# Mutating a minibinder against a bacterial isomerase

The target is 1-(5-phosphoribosyl)-5-[(5-phosphoribosylamino)methylideneamino] imidazole-4-carboxamide isomerase from Pseudomonadota.

Target sequence: MQLAALFDQGISMLIIPAIDLKDGACVRLRQGRMEDSTVFSDDPVAMAAKWVDGGCRRLHLVDLNGAFEGQPVNGDVVTAIARRYPNLPIQIGGGIRSLETIEHYVKAGVSYVIIGTKAVKEPEFVAEACRAFPGKVIVGLDAKDGFVATDGWAEVSSVQVIDLAKRFEADGVSAIVYTDIAKDGMMQGCNIPFTAARRLRGSR

Starting binder: RKLVEVANFYVEDDGGPYSFQVMLEVDTDDEDEVDEAFELFKELKKEVKEAEKKGLSLSAILDIIKNSPLAKLAEERRR

The predicted pose of the binder on its target:
Amino acid sequence: MQLAALFDQGISMLIIPAIDLKDGACVRLRQGRMEDSTVFSDDPVAMAAKWVDGGCRRLHLVDLNGAFEGQPVNGDVVTAIARRYPNLPIQIGGGIRSLETIEHYVKAGVSYVIIGTKAVKEPEFVAEACRAFPGKVIVGLDAKDGFVATDGWAEVSSVQVIDLAKRFEADGVSAIVYTDIAKDGMMQGCNIPFTAARRLRGSR
Amino acid sequence: RKLVEVANFYVEDDGGPYSFQVMLEVDTDDEDEVDEAFELFKELKKEVKEAEKKGLSLSAILDIIKNSPLAKLAEERRR
């Protein structure tokens, strides 16, 4: 398969391969459940090399252990990939709950950090992160029917995703990653970000 | 203008499982541009899901995305 032609997109549209990391391996979670994972490679650096050789223009990494523990667990794998490919923009999520963690990843050559749980629980942290690391912050929001979800989707809050997204846009985040958990654990798509919620006001 | 995730896809073929995101640069203050992108994303999502059910390869699914109306909108808005 000739991957290079498939990733040759303009800057207006970007196709970003993803690698989910658990215990140092590339995995797939069934329905987002840590206990229901399938290992499909035990060499994440080699998996990243496959995407780089295929011409990817950005790589999305998720530290699944870190997301659960609230601090990096697969950080050595992330920094190894960043060090191996210093010109590849990398975005990393999972366990991003302090400025020290963000600084560590940025110094290792990671281009973006994705703040998920902490963005919902302590939104002021996002503003602080954007001030300290302008251009480096992405927020990941999980939602059900336009309302923000937390704690592995066990709890849906009364906070509307559009209100939270407007705040983060004003804080200067570089992007918002939006996941629709009402799609039952298939990794097939997402709701359109906060501006789609504005459309629901006017045309649903 | 900001990059906004408009699609997240999972595809499996003989080469193994693949996960990827599609991000689109839109003017978040332009409600018409965002609404159009949203509708085109919904159509693309349906096409990709049907293609996966039919067992199309990763390269075939990426071709669908690359040649979609959503991709054309993104290209027109680059300039």

All structures and binding changes here come from prediction, not measurement.

1. In the binder's second helix, Leu58 contacts target Met1 and Trp51, Asp63 grazes Leu6, and Lys66 meets Gln9 and hydrogen-bonds to Ala5's backbone. What do L58N, D63E and K66Y do to predicted affinity? Result: They lower it. No reliable binding arrangement emerges, so the cause is unclear.

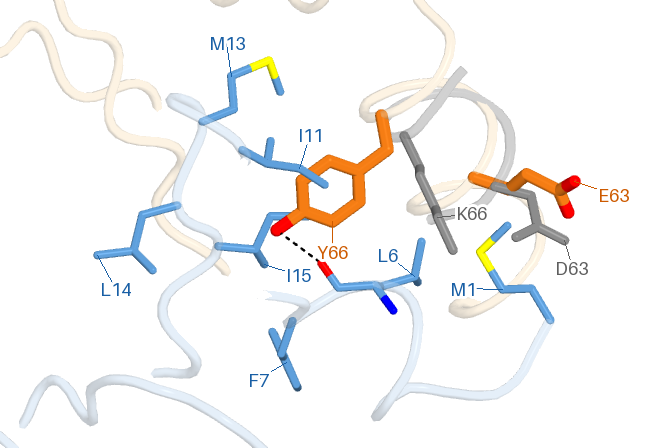
K66Y and D63E near target Leu6, Phe7 and Met13, with old side chains gray, new ones orange and target residues blue. These views use one predicted model apiece and draw its polar contacts as dashes; the description keeps to bonds found in a majority of the models.

2. Binder Glu31 forms a salt bridge with target Arg198, Ser59 touches Met1, and Glu52 has no stable partner. Is the helix variant E31H, E52H, S59E a predicted gain or loss? Result: Seemingly neither, so the parent sequence stays. The binder repositions, and His31 contacts target Ile162 and hydrogen-bonds to Lys166, perhaps offsetting the lost bridge.

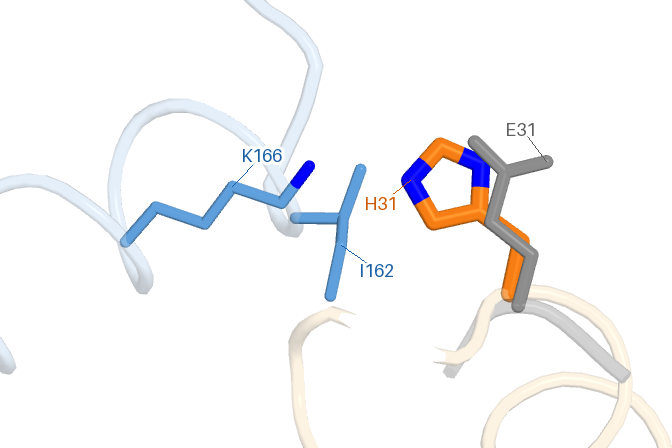
E31H beside target Ile162 and Lys166, with the old binder overlaid on the new pose.

3. Arg78, in the binder's last helix, rests against target Gly10. How would R78Q change modelled engagement? Result: It leaves it about the same and is not kept. Gln78 meets target Ser12 instead, suggesting that the positive charge is dispensable.

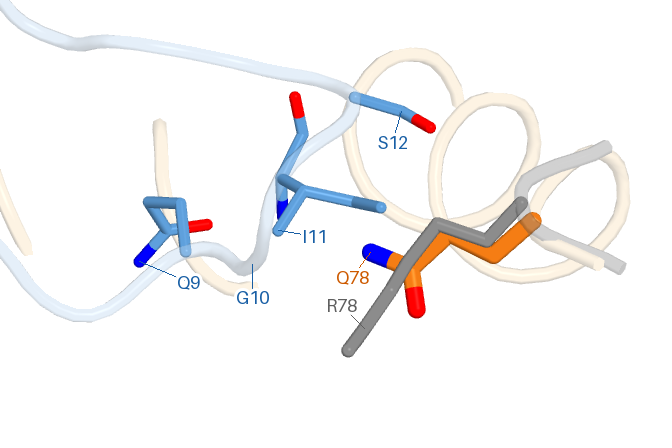
R78Q near target Gly10 and Ser12.

4. Glu5, in the binder's first strand, touches target Cys190, while helical Glu52 lacks a lasting contact. Do E5G and E52A cost any predicted binding? Result: No, they bring a large gain and enter the parent sequence. Gly5 only brushes target Ala197, but the binder resettles, adding a backbone hydrogen bond from its Asp27 to target Gly10. Shedding bulk or negative charge may allow this, though neither mutation is tested alone.

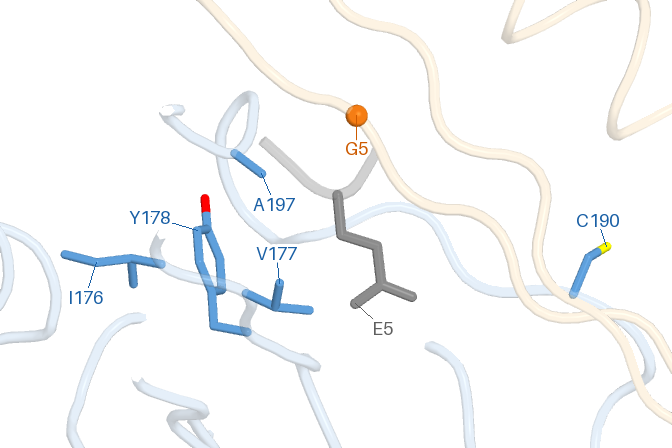
E5G near target Cys190 and Ala197.

5. On the binder's strands, Tyr10 grazes target Arg28, Tyr18 contacts Trp51, and Met23 pairs with Leu14's backbone and touches Ile16. What do Y10E, Y18H and M23Y do to computed affinity? Result: They raise it, and all are carried forward. Glu10 forms a salt bridge with target Arg28, His18 retains Trp51, and Tyr23 adds a hydrogen bond to Gln91. The new polar contacts may help, but credit cannot be divided.

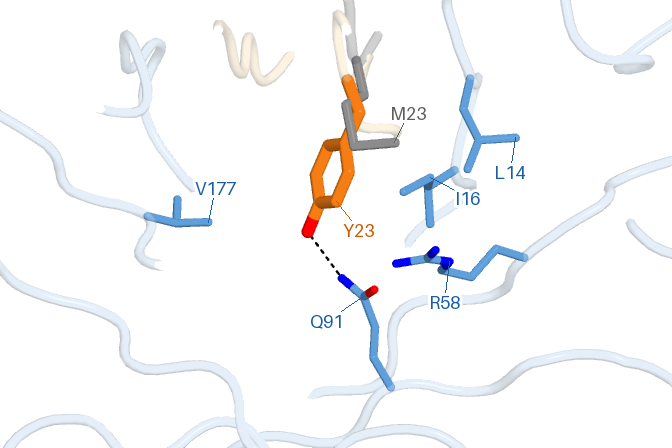
M23Y among target Leu14, Ile16 and Gln91.

6. Binder loop residue Pro17 contacts target Phe40, helical Leu73 contacts Ile11, and Phe38 now has no consistent partner. Is P17S, F38V, L73I a gain or a loss in the model? Result: Seemingly a loss. Ser17 keeps target Phe40 and hydrogen-bonds to Arg28, but Ile73 hardly reaches Ile11. Looser hydrophobic contact or a floppier loop could be responsible.

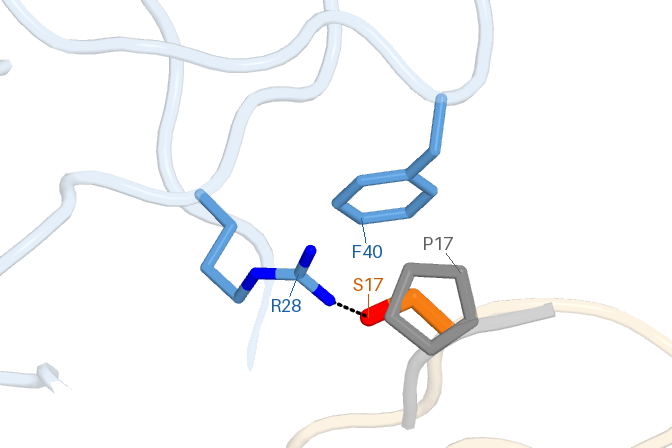
P17S beside target Arg28 and Phe40.

7. Leu24, in the binder's second strand, lightly touches target Ile11, Ser12 and Met13. How would L24E change predicted engagement? Result: It weakens it greatly. Glu24 only skims target Met13, and neighbouring binder Glu25 loses its backbone bond to Ser12. A charge probably suits these greasy surroundings poorly and disturbs the strand pairing.

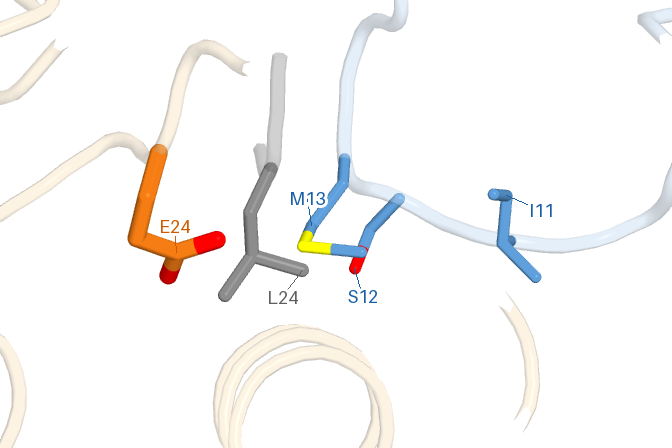
L24E beside target Ile11, Ser12 and Met13.

8. Binder Tyr23 hydrogen-bonds to target Gln91, while helical Leu44 contacts Met13 and Leu62 grazes Leu3 and Ile15. Do Y23L, L44M and L62S cost any modelled binding? Result: Yes, a great deal. Leu23 keeps the backbone pairing but cannot bond to target Gln91, Met44 leaves Met13, and Ser62 merely brushes Met1. Both polar and hydrophobic losses may contribute.

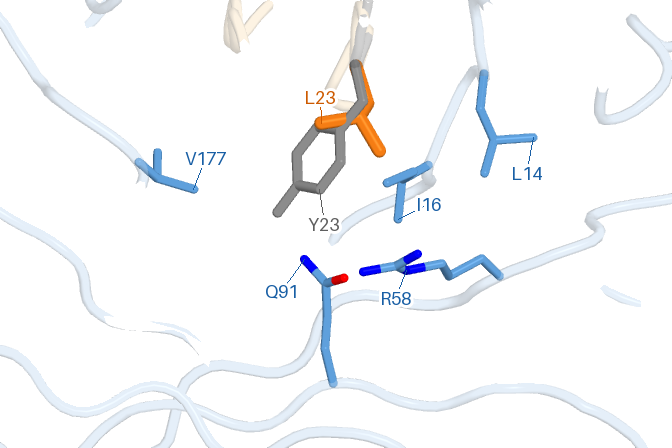
Y23L among target Leu14, Ile16 and Gln91.

9. Glu10, in the binder's first strand, forms a salt bridge with target Arg28. What does E10R do to predicted affinity? Result: It raises it and joins the parent sequence. Arg10 lies against target Arg28 despite their like charges, as stacked arginines can. The binder also moves, and its Asp14 gains a salt bridge to target Lys50, His18 reaches Met47, and Phe20 reaches Pro17. These additions may outweigh the repulsion.

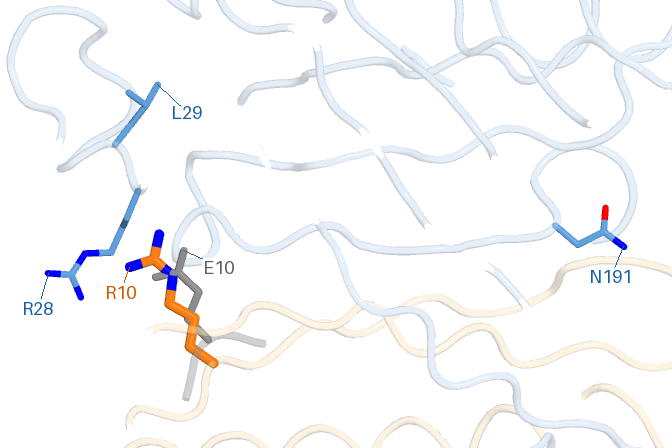
E10R near target Arg28 and Leu29.

10. Binder Asn8 grazes target Met187, helical Asp35 has no stable partner, and Leu73 contacts Ile11. Is N8A, D35Q, L73D a computed gain or loss? Result: Seemingly a loss. None of the new residues holds a target contact, and the bridge from binder Asp14 to target Lys50 disappears. Aspartate is plausibly a poor partner for Ile11, though it is not isolated here.

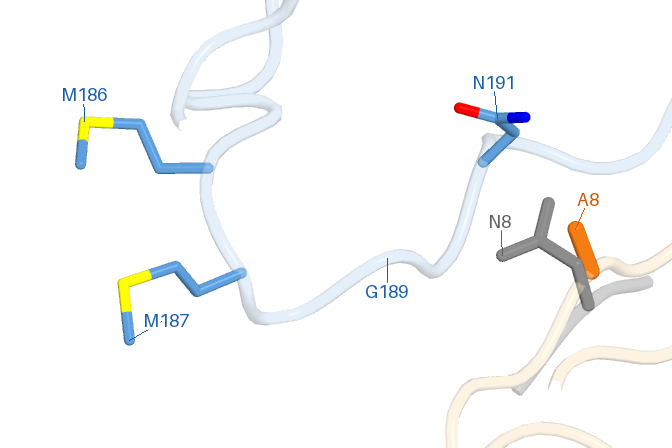
N8A near target Met187 and Gly189.

11. His18, in the binder's second strand, lies against target Met47 and Trp51. How would H18N change expected engagement? Result: It weakens it sharply. Asn18 contacts target Arg28 instead, and binder Pro17 takes over the vacated site. Tyrosine and histidine both reached Trp51, so an aromatic ring probably helps seat this strand.

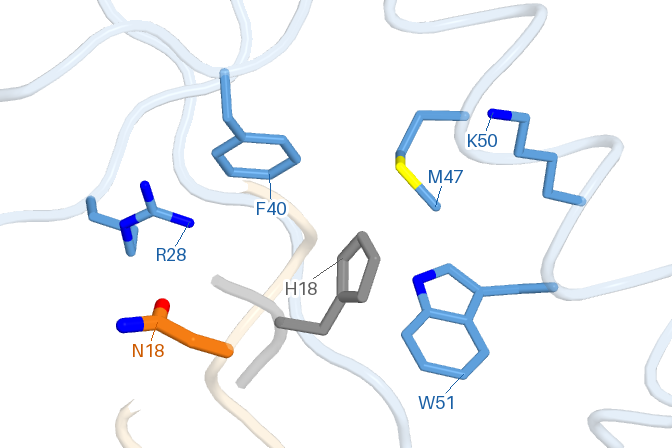
H18N near target Arg28, Met47 and Trp51.

12. The binder's terminal Arg1 brushes target Gln9, Gly10 and Ser12. Does R1L cost any predicted binding? Result: Yes, the loss is large. Leu1 finds no lasting partner, and the binder shifts, losing its contacts with target Ala175, Lys50 and Met47. Arg1's faint contacts do not explain so large an effect.

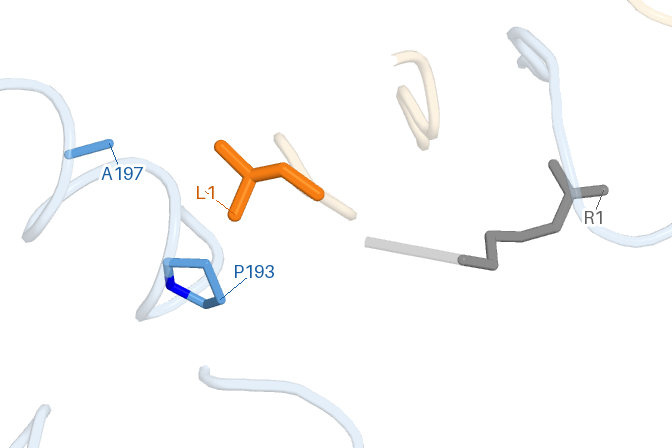
R1L near target Pro193 and Ala197, with the old binder overlaid on the new pose.

13. Binder Arg10 rests alongside target Arg28. What does R10I do to modelled affinity? Result: It lowers it steeply. Ile10 still touches Arg28, but the contacts with target Ala175, Lys50 and Met47 vanish. Removing the like charge is evidently not enough, and arginine's length and flat polar tip may matter more.

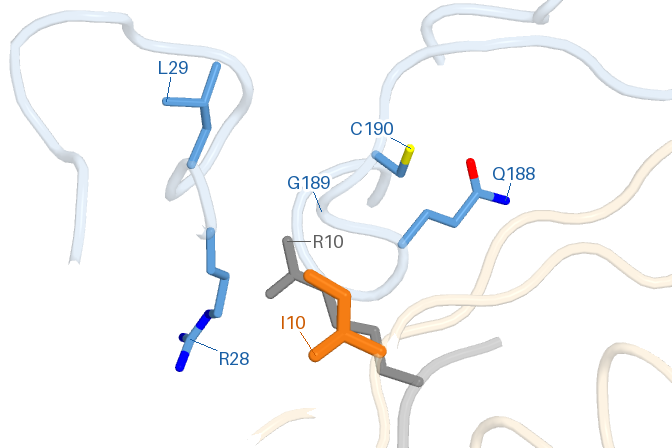
R10I near target Arg28 and Leu29.

14. Binder Val6 contacts target Val177, loop residue Glu12 forms a salt bridge with Arg28, and Phe20 nestles among Leu3, Ile15, Pro17 and Trp51. Is V6M, E12T, F20L a predicted gain or loss? Result: Seemingly a heavy loss. Met6 adds a backbone bond to target Gly189, but Thr12 offers Arg28 only a hydrogen bond, and Leu20 loses Leu3 and Ile15. An underfilled pocket and a missing charge pair are both plausible causes.

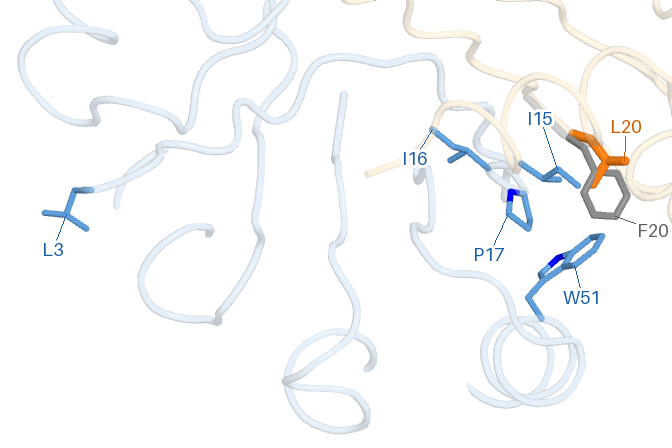
F20L among target Leu3, Ile15, Pro17 and Trp51.

15. Binder Tyr23 touches target Ile16 and bonds to Gln91, while helical Glu75 makes no regular contact. How would Y23K and E75P change computed engagement? Result: They weaken it greatly. Lys23 loses target Gln91 and brings positive charge near Arg58. Pro75 remains without a partner but could disrupt its helix, so either mutation may be responsible.

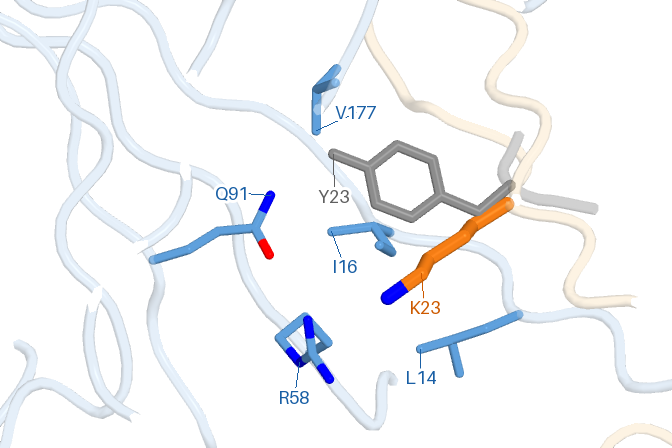
Y23K near target Ile16, Arg58 and Gln91.

16. Lys2, at the start of the binder's first strand, grazes target Glu169. Does K2M cost any predicted binding? Result: Yes, a lot. Met2 brushes target Arg201 instead, and the Ala175, Lys50 and Met47 contacts go. Lost attraction to Glu169 may contribute, but the same contacts vanish after unrelated mutations, suggesting an easily disturbed arrangement.

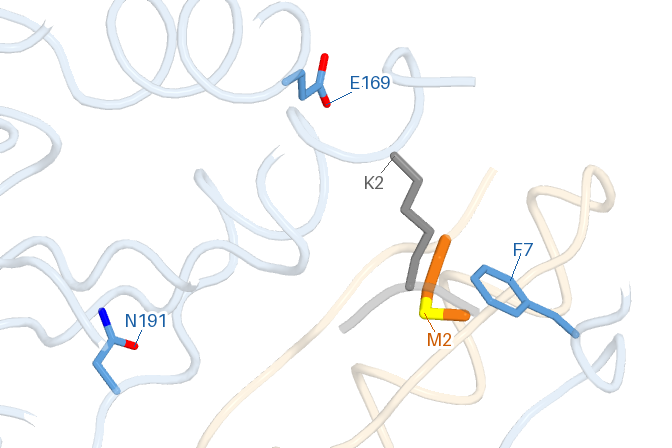
K2M with target Phe7, Glu169 and Asn191.

17. In the binder's first strand, Val6 contacts target Val177 and Asn8 skims Met187. What do V6F and N8F do to expected affinity? Result: They lower it substantially. Phe6 touches target Ala175 and Val177, and Phe8 grazes Ile192 and Pro193, but binder Val22 loses Ile15. The bulky rings may push the binder out of position.

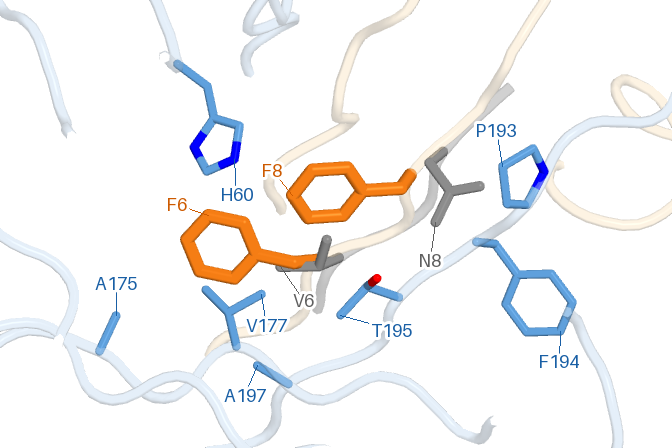
V6F and N8F near target Ala175, Val177 and Pro193.

18. Along the binder's second strand, Phe20 fills the pocket by target Leu3 and Trp51, Tyr23 bonds to Gln91, and Val26 brushes Gly10 and Ile11. Is F20L, Y23I, V26E a modelled gain or loss? Result: Seemingly a large loss. Leu20 no longer reaches target Leu3, Ile23 lacks the Gln91 bond, and Glu26 sits against hydrophobic Ile11. Each could contribute.

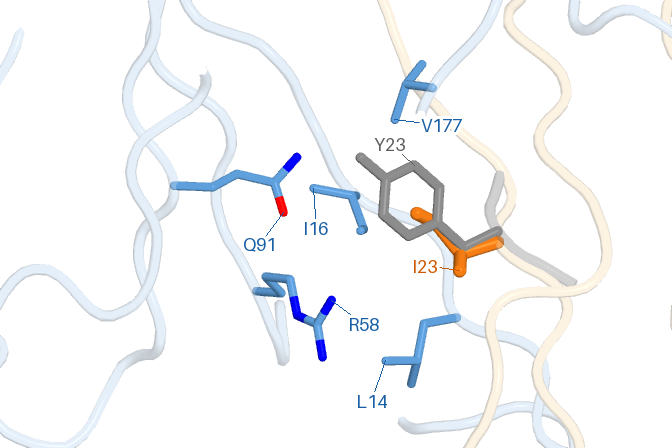
Y23I among target Leu14, Ile16 and Gln91.

The best design is candidate 9, which carries E5G, Y10R, Y18H, M23Y and E52A and is predicted to bind far better than the starting binder.

Final binder: RKLVGVANFRVEDDGGPHSFQVYLEVDTDDEDEVDEAFELFKELKKEVKEAAKKGLSLSAILDIIKNSPLAKLAEERRR

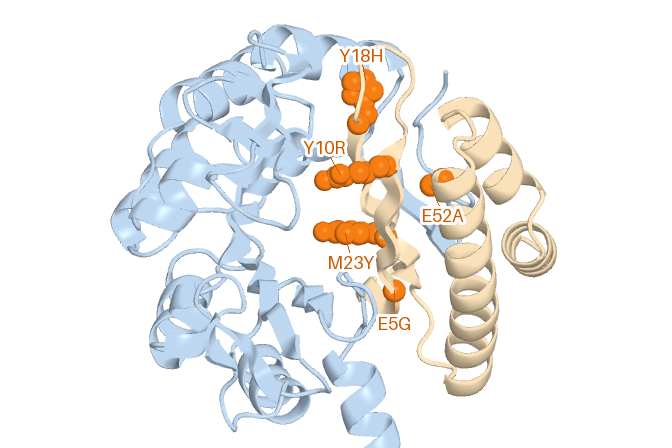
The final complex, with the target pale blue, the binder pale orange and side chains changed from the start as orange spheres.

The predictions favor a binder that pairs with the target's first strand, using the backbones of binder Ser19, Gln21, Tyr23, Glu25 and Asp27 along target Gly10 to Ala18. They favor an aromatic ring at binder position 18 for target Met47 and Trp51, and nonpolar Leu24 near Met13. Phe20 in its hydrophobic pocket and Tyr23 reaching target Gln91 also look valuable, although they were only changed alongside other residues. Hydrophobic helix residues such as binder Leu44, Leu62 and Leu73 cover target Met13, Ile15 and Ile11.

At binder position 10, arginine is preferred over glutamate or isoleucine, while acidic Glu12 and Asp14 pair with target Arg28 and Lys50. The predictions also favor keeping binder Arg1 and Lys2, and the small Gly5 and Ala52 as a pair. They argue against acids beside the target's hydrophobic strand residues, bulky rings at binder positions 6 and 8 together, and replacing the aromatic side chains of the binder's second strand with non-aromatic ones.